The target is an acyl carrier protein from Cystobacterineae, or possibly one domain of it.

Target sequence: MEAQTPVEPQAVSAYLTRLWSQLLQRDVNPSDDFFDVGGSSLAAIRMVMEVQSAYHIEIDVETFFEQSSINRLTDIIVKGVSQSAGAKKQ

The starting design is a 93-residue minibinder: SRERVEAFIDEVFEMLKYIVKIKNPKVRRFFLEDFAEELADLLKANPDLDDESAEFLFEKFEEIFEEYADEPNFDEELFNAAKEKLKREFLNQ

Predicted complex (target, then binder):
Amino acid sequence: MEAQTPVEPQAVSAYLTRLWSQLLQRDVNPSDDFFDVGGSSLAAIRMVMEVQSAYHIEIDVETFFEQSSINRLTDIIVKGVSQSAGAKKQ
Amino acid sequence: SRERVEAFIDEVFEMLKYIVKIKNPKVRRFFLEDFAEELADLLKANPDLDDESAEFLFEKFEEIFEEYADEPNFDEELFNAAKEKLKREFLNQ
């Protein structure tokens, strides 16, 4: 038996904005490209590891690198959490 | 602070694992090169490393990065063996 935690897109976006601001030491907007605002491969990987831990999902790093915004990552997280919450134990 | 350096090596390899699994070789090489530049800065700033040790580790990581730049297949046993080899080389320098 596990409790389902609601995942609201706005809450995910706010979380990611705070996380990116901490990692990059600057304010960021949800439409910003991670690498355009000072992100590096190292920072991206640390961010992905933190998100995977927080939401208990797996993120394909190559997929994130292709579209590197908070808006895109929010969609990935919301979808990933929904699929994990709906999945049957294997 | 040998334990702290070994933990740093473990952390670098955990992060590197995400990059070496990238299937597109041009993308993998780009991110290996970008990661190496960041790693150079991390090594210089690491309070547990003097300049000589930081240079030693950077040279060894560069060798590892070149090995993986064109490697299409990830082998976890070889990856872990490379990590343990680096730890031994650092201890014996």

All structures and outcomes here are expectations from a structure prediction model, not measurements, and real binding may differ.

The binder meets a largely helical face of the target with its first two helices and the loop between them. On helix 1, Met15, Tyr18 and Ile19 gather around target Ile45, and Glu11 forms a salt bridge with target Arg46. The loop meets target Glu62 through Ile22 and the backbone of Lys23. On helix 2, Phe31 lies against target Phe35 and Phe65, Asp34 hydrogen-bonds to target Ser41, and Phe35 and Glu38 rest on target Leu42.

Each variant is compared with the baseline, the best design so far. Residues belong to the binder unless marked as the target's.

## Variant 1: D34N+F35W

On helix 2, Asp34 hydrogen-bonds to both the backbone and side chain of target Ser41, while Phe35 touches target Leu42. The variant underperforms the baseline in silico and is dropped. Trp35 keeps the leucine contact, but Asn34 only grazes the serine. The lost hydrogen bonds are a likely cause, though the bulkier ring may contribute.

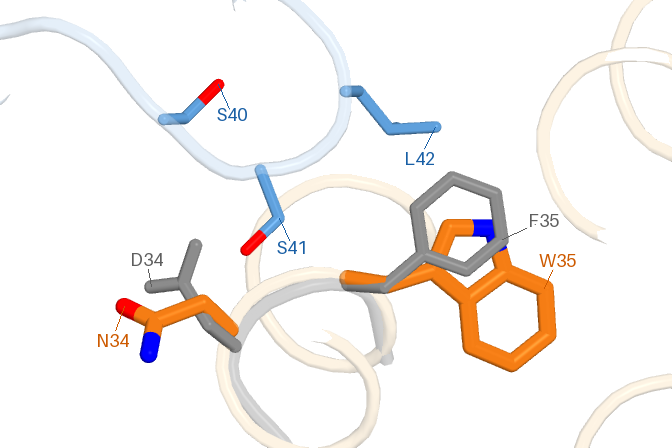
D34N+F35W near target Ser40, Ser41 and Leu42, with old side chains in gray, new ones in orange and target residues in blue. Throughout, dashed lines are the polar contacts of just the one model drawn; the text goes by what most predictions agree on, which may be fewer bonds.

## Variant 2: Y18S

Tyr18, on helix 1, covers target Ile45, Met49 and Val61 and hydrogen-bonds to target Gln52. With serine here, the design underperforms in silico. Ser18 reaches only the isoleucine, and such a small, polar side chain probably leaves too much of this hydrophobic patch uncovered.

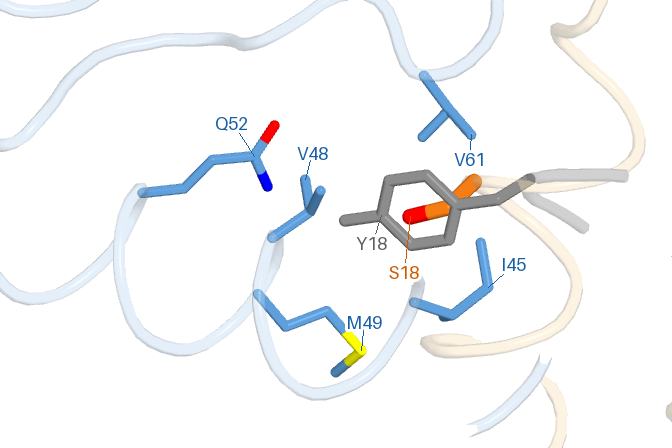
Y18S beside target Ile45, Val48, Met49, Gln52 and Val61.

## Variant 3: F31Q+I64V

Phe31 sits against target Phe35, Ser41 and Phe65, whereas Ile64, on helix 3, has no lasting target contact. In silico the pair performs about level with the baseline, which stays. Gln31 leaves target Phe35 but keeps target Phe65 and hydrogen-bonds to the serine, and binder Phe35 picks up target Ile45. Polar bonding may be making up for lost aromatic packing.

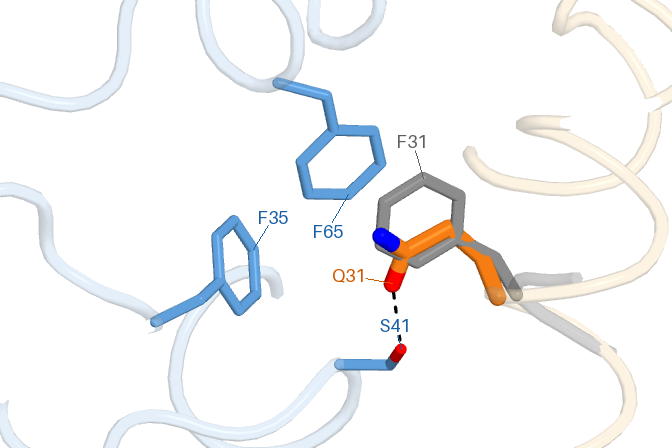
F31Q with target Phe35, Ser41 and Phe65.

## Variant 4: M15K+F31Y

Met15 lies on target Leu42 and Ile45, and Phe31 meets the target's phenylalanines and Ser41. This variant underperforms by a wide margin in silico. No reliable bound arrangement emerges, so there are no new contacts to read. Burying a charged lysine against hydrophobic residues is a plausible cause, but the tyrosine cannot be excluded.

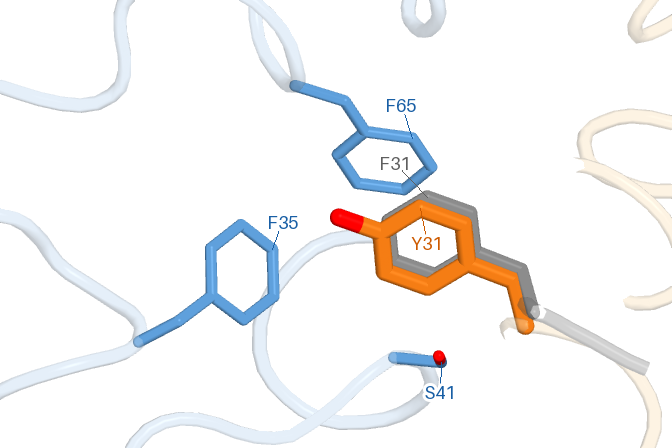
F31Y near target Phe35, Ser41 and Phe65.

## Variant 5: Y18V

Valine replaces the tyrosine that spans target Ile45, Met49, Val61 and Gln52. The result in silico is essentially a tie, and Tyr18 stays. Val18 holds the isoleucine and methionine without the hydrogen bond. Neighbours fill in: Met15 reaches target Met49, Ile22 reaches target Val61, and Phe31 trades target Phe35 for target Ile45. Set beside serine, this suggests that nonpolar cover matters more here than the bond to target Gln52.

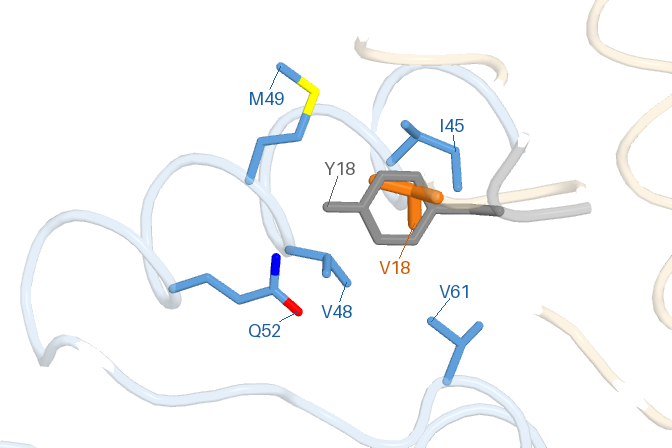
Y18V beside target Ile45, Val48, Met49, Gln52 and Val61.

## Variant 6: M15I+F31M

Met15 touches target Leu42 and Ile45, and Phe31 touches target Phe35, Ser41 and Phe65. The variant matches the baseline in silico and is not kept. Ile15 preserves the same contacts, while Met31 exchanges target Phe35 for target Ile45 and Val61. Both positions seem to accept another hydrophobic shape.

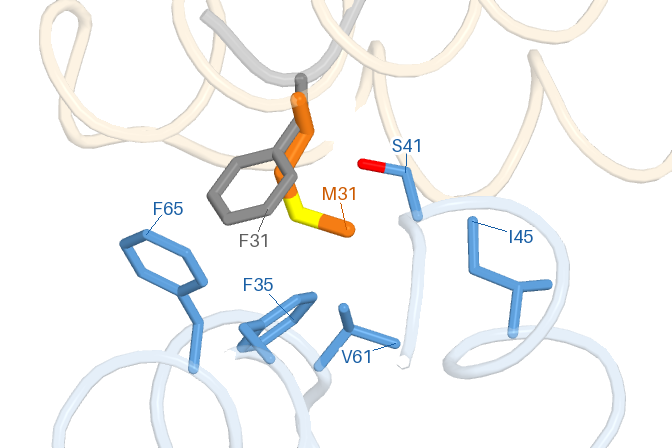
F31M among target Phe35, Ser41, Ile45, Val61 and Phe65.

## Variant 7: F31W

A larger ring replaces Phe31 against target Phe35, Ser41 and Phe65. Performance in silico is about unchanged, so the baseline stands. Trp31 keeps those partners and adds target Ala44, Ile45 and Val61. There appears to be room here, but touching more of the target brings no clear gain.

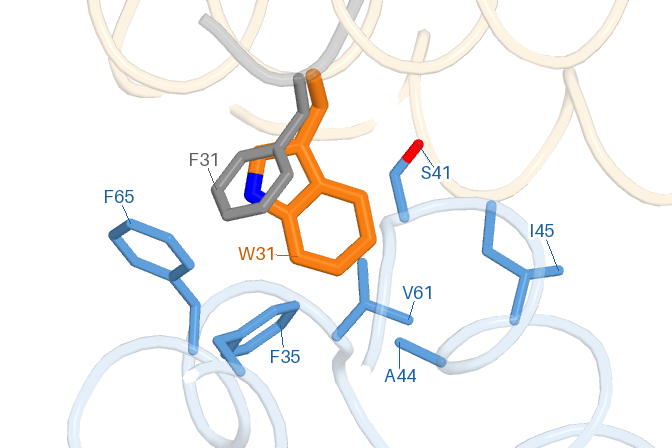
F31W among target Phe35, Ser41, Ala44, Ile45, Val61 and Phe65.

## Variant 8: D34E+F35Y

These changes lengthen Asp34, the hydrogen-bond partner of target Ser41, and add a hydroxyl to Phe35, which rests on target Leu42. In silico the design underperforms badly. Glu34 loses the serine and only brushes the leucine, Tyr35 stays on that leucine, and Met15 gains target Arg46. Glutamate keeps the charge, so aspartate's shorter reach may be what matters, although the tyrosine could share the blame.

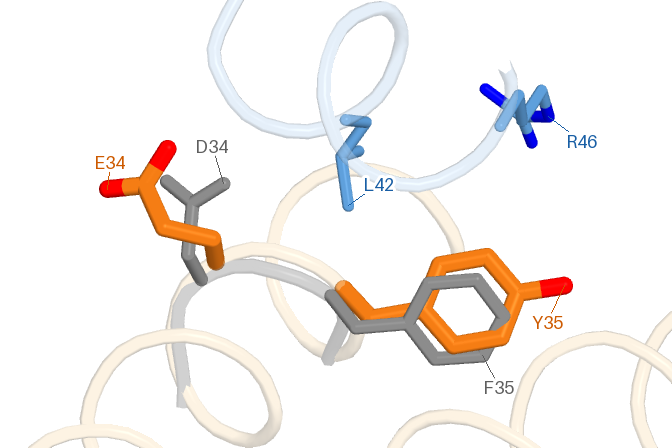
D34E+F35Y near target Leu42 and Arg46, with the old binder laid onto the new pose.

## Variant 9: M15K+F31I

Lysine again replaces Met15 over target Leu42 and Ile45, now with isoleucine replacing Phe31 beside target Phe35, Ser41 and Phe65. The variant heavily underperforms in silico, and the model cannot place it on the target with confidence. Since position 31 has accepted varied side chains, the shared Lys15 is the likelier cause, though it has not been tried alone.

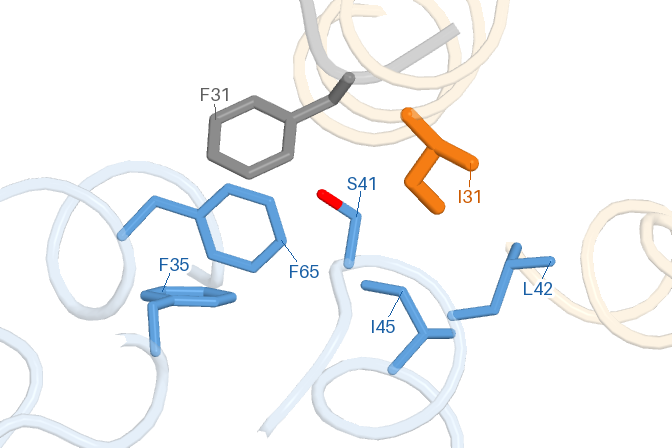
F31I near target Phe35, Ser41, Leu42, Ile45 and Phe65.

## Variant 10: V27I+F31M

Val27, early in helix 2, makes no consistent target contact, and Phe31, a turn later, touches target Phe35, Ser41 and Phe65. Together the changes outperform the baseline in silico, and both are carried forward. Ile27 reaches target Glu62 and Phe65. Met31 lies against target Ser41, Val61 and Phe65 and makes a backbone hydrogen bond with the serine. The longer isoleucine and flexible methionine may fit around target Phe65 together, but neither change is isolated.

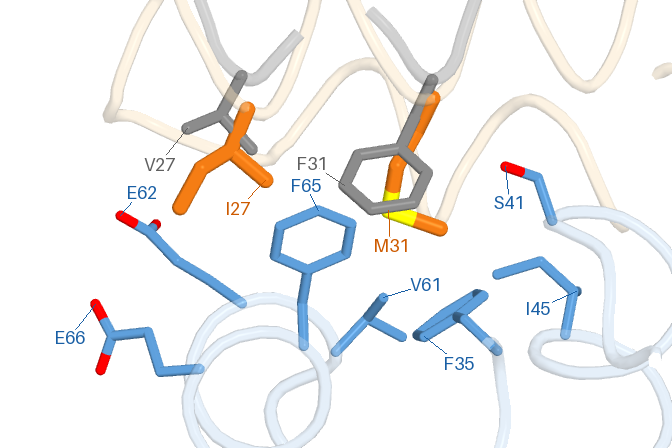
V27I+F31M with target Phe35, Ser41, Ile45, Val61, Glu62 and Phe65.

## Variant 11: E38D+A82S

Glu38, on helix 2, leans on target Ser40 and Leu42, while Ala82, on helix 4, has no steady contact. This pair outperforms in silico and joins the baseline. Asp38 hydrogen-bonds to the serine and keeps the leucine, and Phe35 gains target Ile45. The shorter acid probably places its carboxylate better for the serine. Ser82 stays off the interface, though an indirect effect is possible.

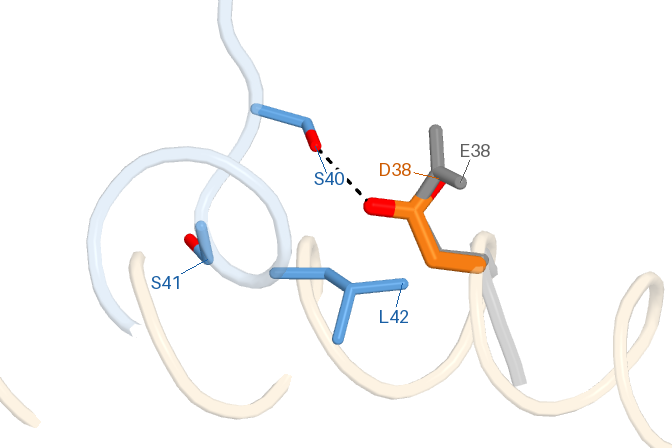
E38D beside target Ser40, Ser41 and Leu42.

## Variant 12: Y18H

Histidine takes the place of Tyr18, which covers target Ile45, Met49 and Val61 and bonds to target Gln52. The design underperforms sharply in silico. His18 keeps all those contacts, yet the backbone hydrogen bonds from Asn24 to target Glu62 and from Met31 to target Ser41 disappear. A more polar ring may suit the hydrophobic patch poorly and shift how the binder sits.

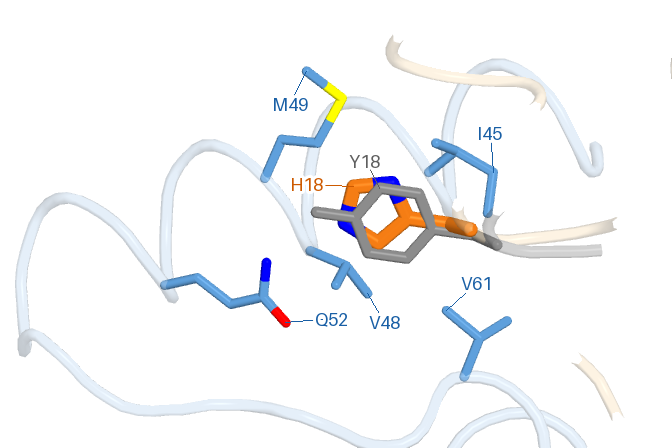
Y18H beside target Ile45, Val48, Met49, Gln52 and Val61.

## Variant 13: F13M+Y18H

The same swap on the patch around target Met49 is paired with a change at Phe13, a helix 1 residue with no regular target contact. In silico the variant underperforms the baseline. His18 again keeps tyrosine's partners and Met13 stays off the target. Asn24 loses its bond to target Glu62, and Phe35 loses target Ile45 while gaining target Ser41. The contacts do not clearly explain why the drop is milder than with histidine alone.

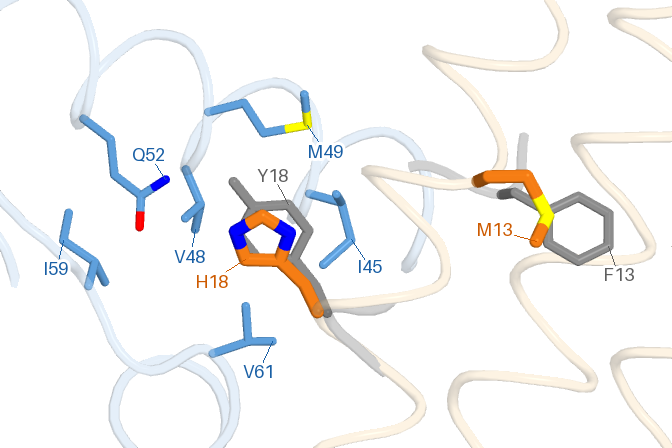
F13M+Y18H with target Ile45, Val48, Met49, Gln52, Ile59 and Val61.

## Variant 14: Y18F+F35M

Tyr18 gives up the hydroxyl that bonds to target Gln52, and Phe35 gives up the ring that lies on target Leu42 and Ile45. The combination strongly underperforms in silico. Phe18 still covers its patch, including target Val48, but Met35 merely skims target Ser41, and binder Leu42 parts from target Leu42. Valine at 18 did without the hydrogen bond earlier, so lost packing at 35 is the likelier explanation.

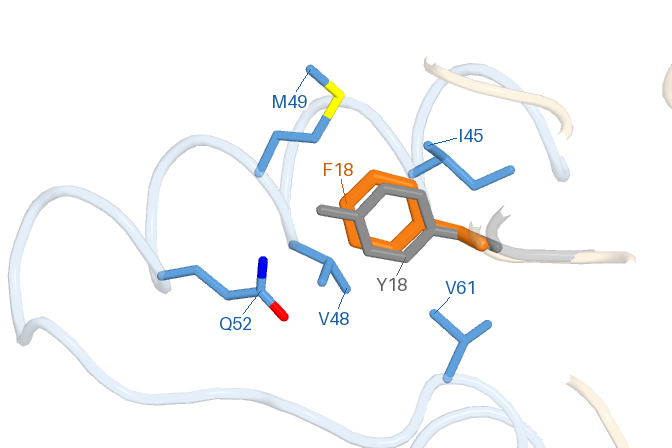
Y18F beside target Ile45, Val48, Met49, Gln52 and Val61.

## Variant 15: I22L+D34E

Ile22, in the loop, touches target Glu62, and Asp34 bonds to target Ser41. The baseline outperforms this variant in silico. Leu22 spreads onto target Val61 and Phe65, while Ile27 and Phe30 lose that phenylalanine and Met31 loses the valine. Glu34 hardly reaches the serine, although Asp38 gains a bond to the backbone of target Leu42. Displaced packing and the lost serine bonds could both contribute.

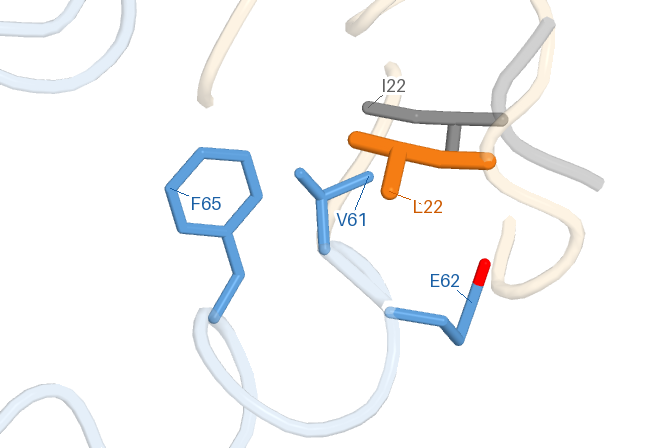
I22L near target Val61, Glu62 and Phe65.

## Variant 16: Y18H+P25L

Tyr18, on target Ile45, Met49, Val61 and Gln52, becomes histidine, and Pro25, which starts helix 2 without a stable target contact, becomes leucine. The design underperforms substantially in silico. His18 retains the same partners and Leu25 finds none, while Met31 loses its backbone bond to target Ser41 and Phe35 leaves target Ile45. As before, the polar ring seems to unsettle contacts elsewhere.

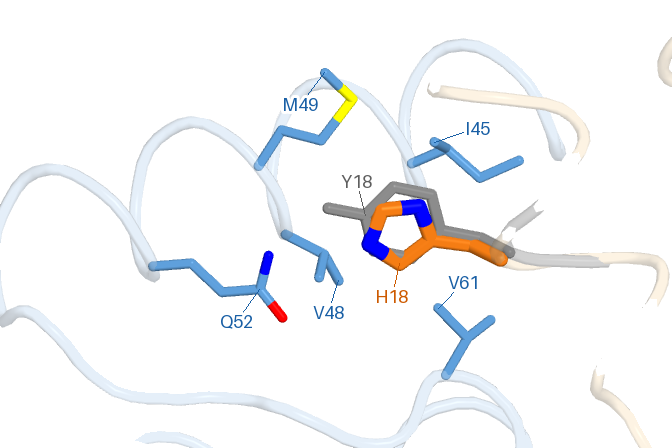
Y18H with target Ile45, Val48, Met49, Gln52 and Val61.

## Variant 17: D38G

Glycine removes the side chain that bonds to target Ser40 and rests on target Leu42. In silico this change underperforms by a large margin. Gly38 scarcely meets the leucine, and Phe35 loses target Ile45. Glu11 and Met15 gain contacts with target Arg46, and Met31 with target Ile45, without making up the loss. The missing serine bond probably matters, and glycine may also weaken the helix.

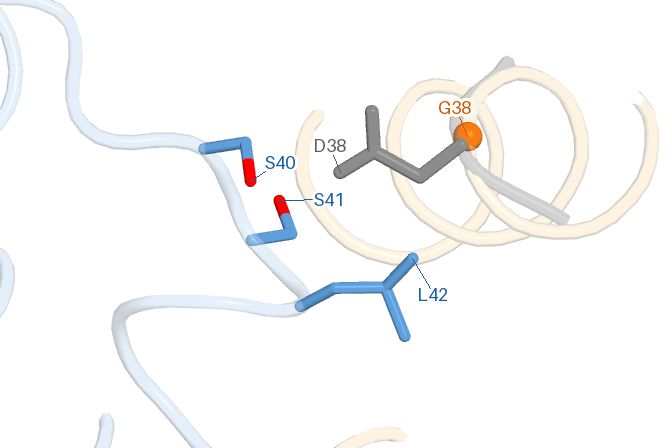
D38G beside target Ser40, Ser41 and Leu42.

## Variant 18: M31F+L49F

Met31, against target Ser41, Val61 and Phe65, reverts to phenylalanine, and Leu49, a loop residue with no steady target contact, also becomes phenylalanine. The variant underperforms severely in silico. Phe31 keeps methionine's contacts and adds target Ala44 and Ile45, and Glu11 forms a salt bridge with target Arg46, so the contacts do not explain the drop. The ring may fit poorly beside Ile27, or Phe49 may disturb the binder's fold.

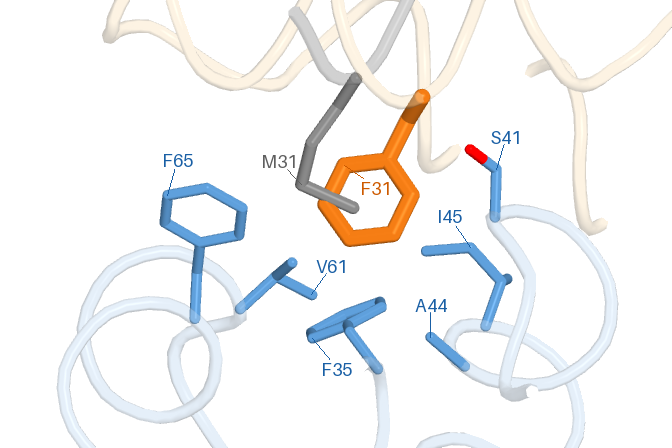
M31F among target Phe35, Ser41, Ala44, Ile45, Val61 and Phe65.

## Variant 19: F30W

Phe30, on helix 2, touches target Phe65. With tryptophan here the design outperforms the baseline in silico, and the change is kept. Trp30 spans target Phe35 and Phe65, and Tyr18 gains target Val48. The larger ring probably covers the aromatic pair better, regaining a partner that position 31 gave up on becoming methionine.

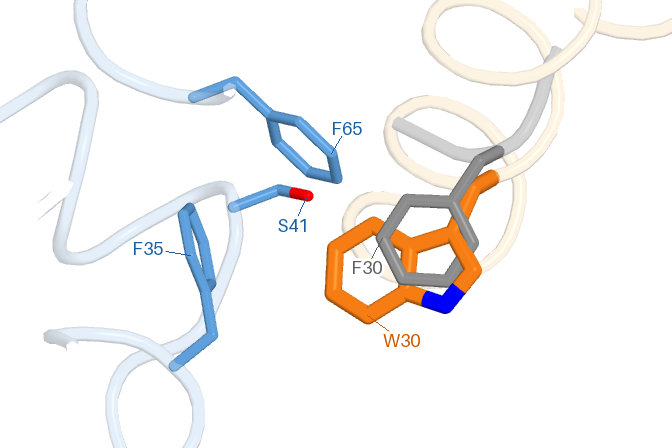
F30W with target Phe35, Ser41 and Phe65.

## The resulting design

Variant 19 is the best overall, carrying V27I+F30W+F31M+E38D+A82S. It far outperforms the starting design in silico, and its interface is predicted with confidence.

Final sequence: SRERVEAFIDEVFEMLKYIVKIKNPKIRRWMLEDFAEDLADLLKANPDLDDESAEFLFEKFEEIFEEYADEPNFDEELFNASKEKLKREFLNQ

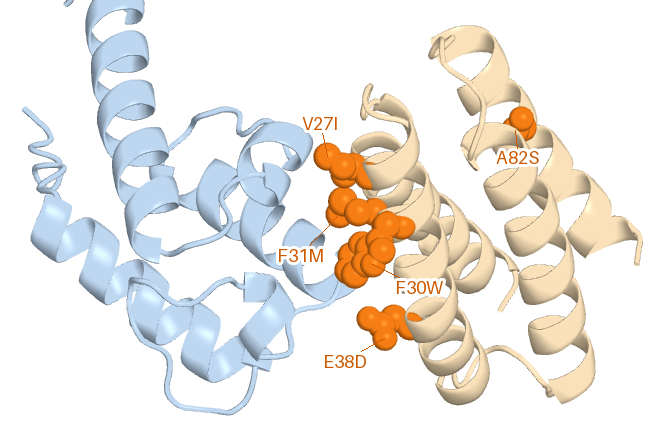
The whole final complex, with the target in pale blue, the binder in pale orange and side chains that differ from the start as orange spheres.

## What this target wants

The predictions favor nonpolar cover over target Leu42, Ile45, Met49 and Val61. Methionine or isoleucine serves at binder position 15, and tyrosine at 18, where valine was comparable in the starting design. Ile19, Phe35 and binder Leu42 complete this surface.

Around target Phe35 and Phe65, they favor Ile27, Trp30 and Met31, with the neighbouring loop making backbone hydrogen bonds to target Glu62. At the polar edge, they favor short acids: Asp34 for target Ser41 and Asp38 for target Ser40.

They disfavor serine or histidine at 18 and glycine at 38. Lysine at 15 and replacements for Asp34 or Phe35 also look risky, though these appear only in paired changes. Extra contacts alone, including the salt bridge to target Arg46, do not ensure better predicted binding.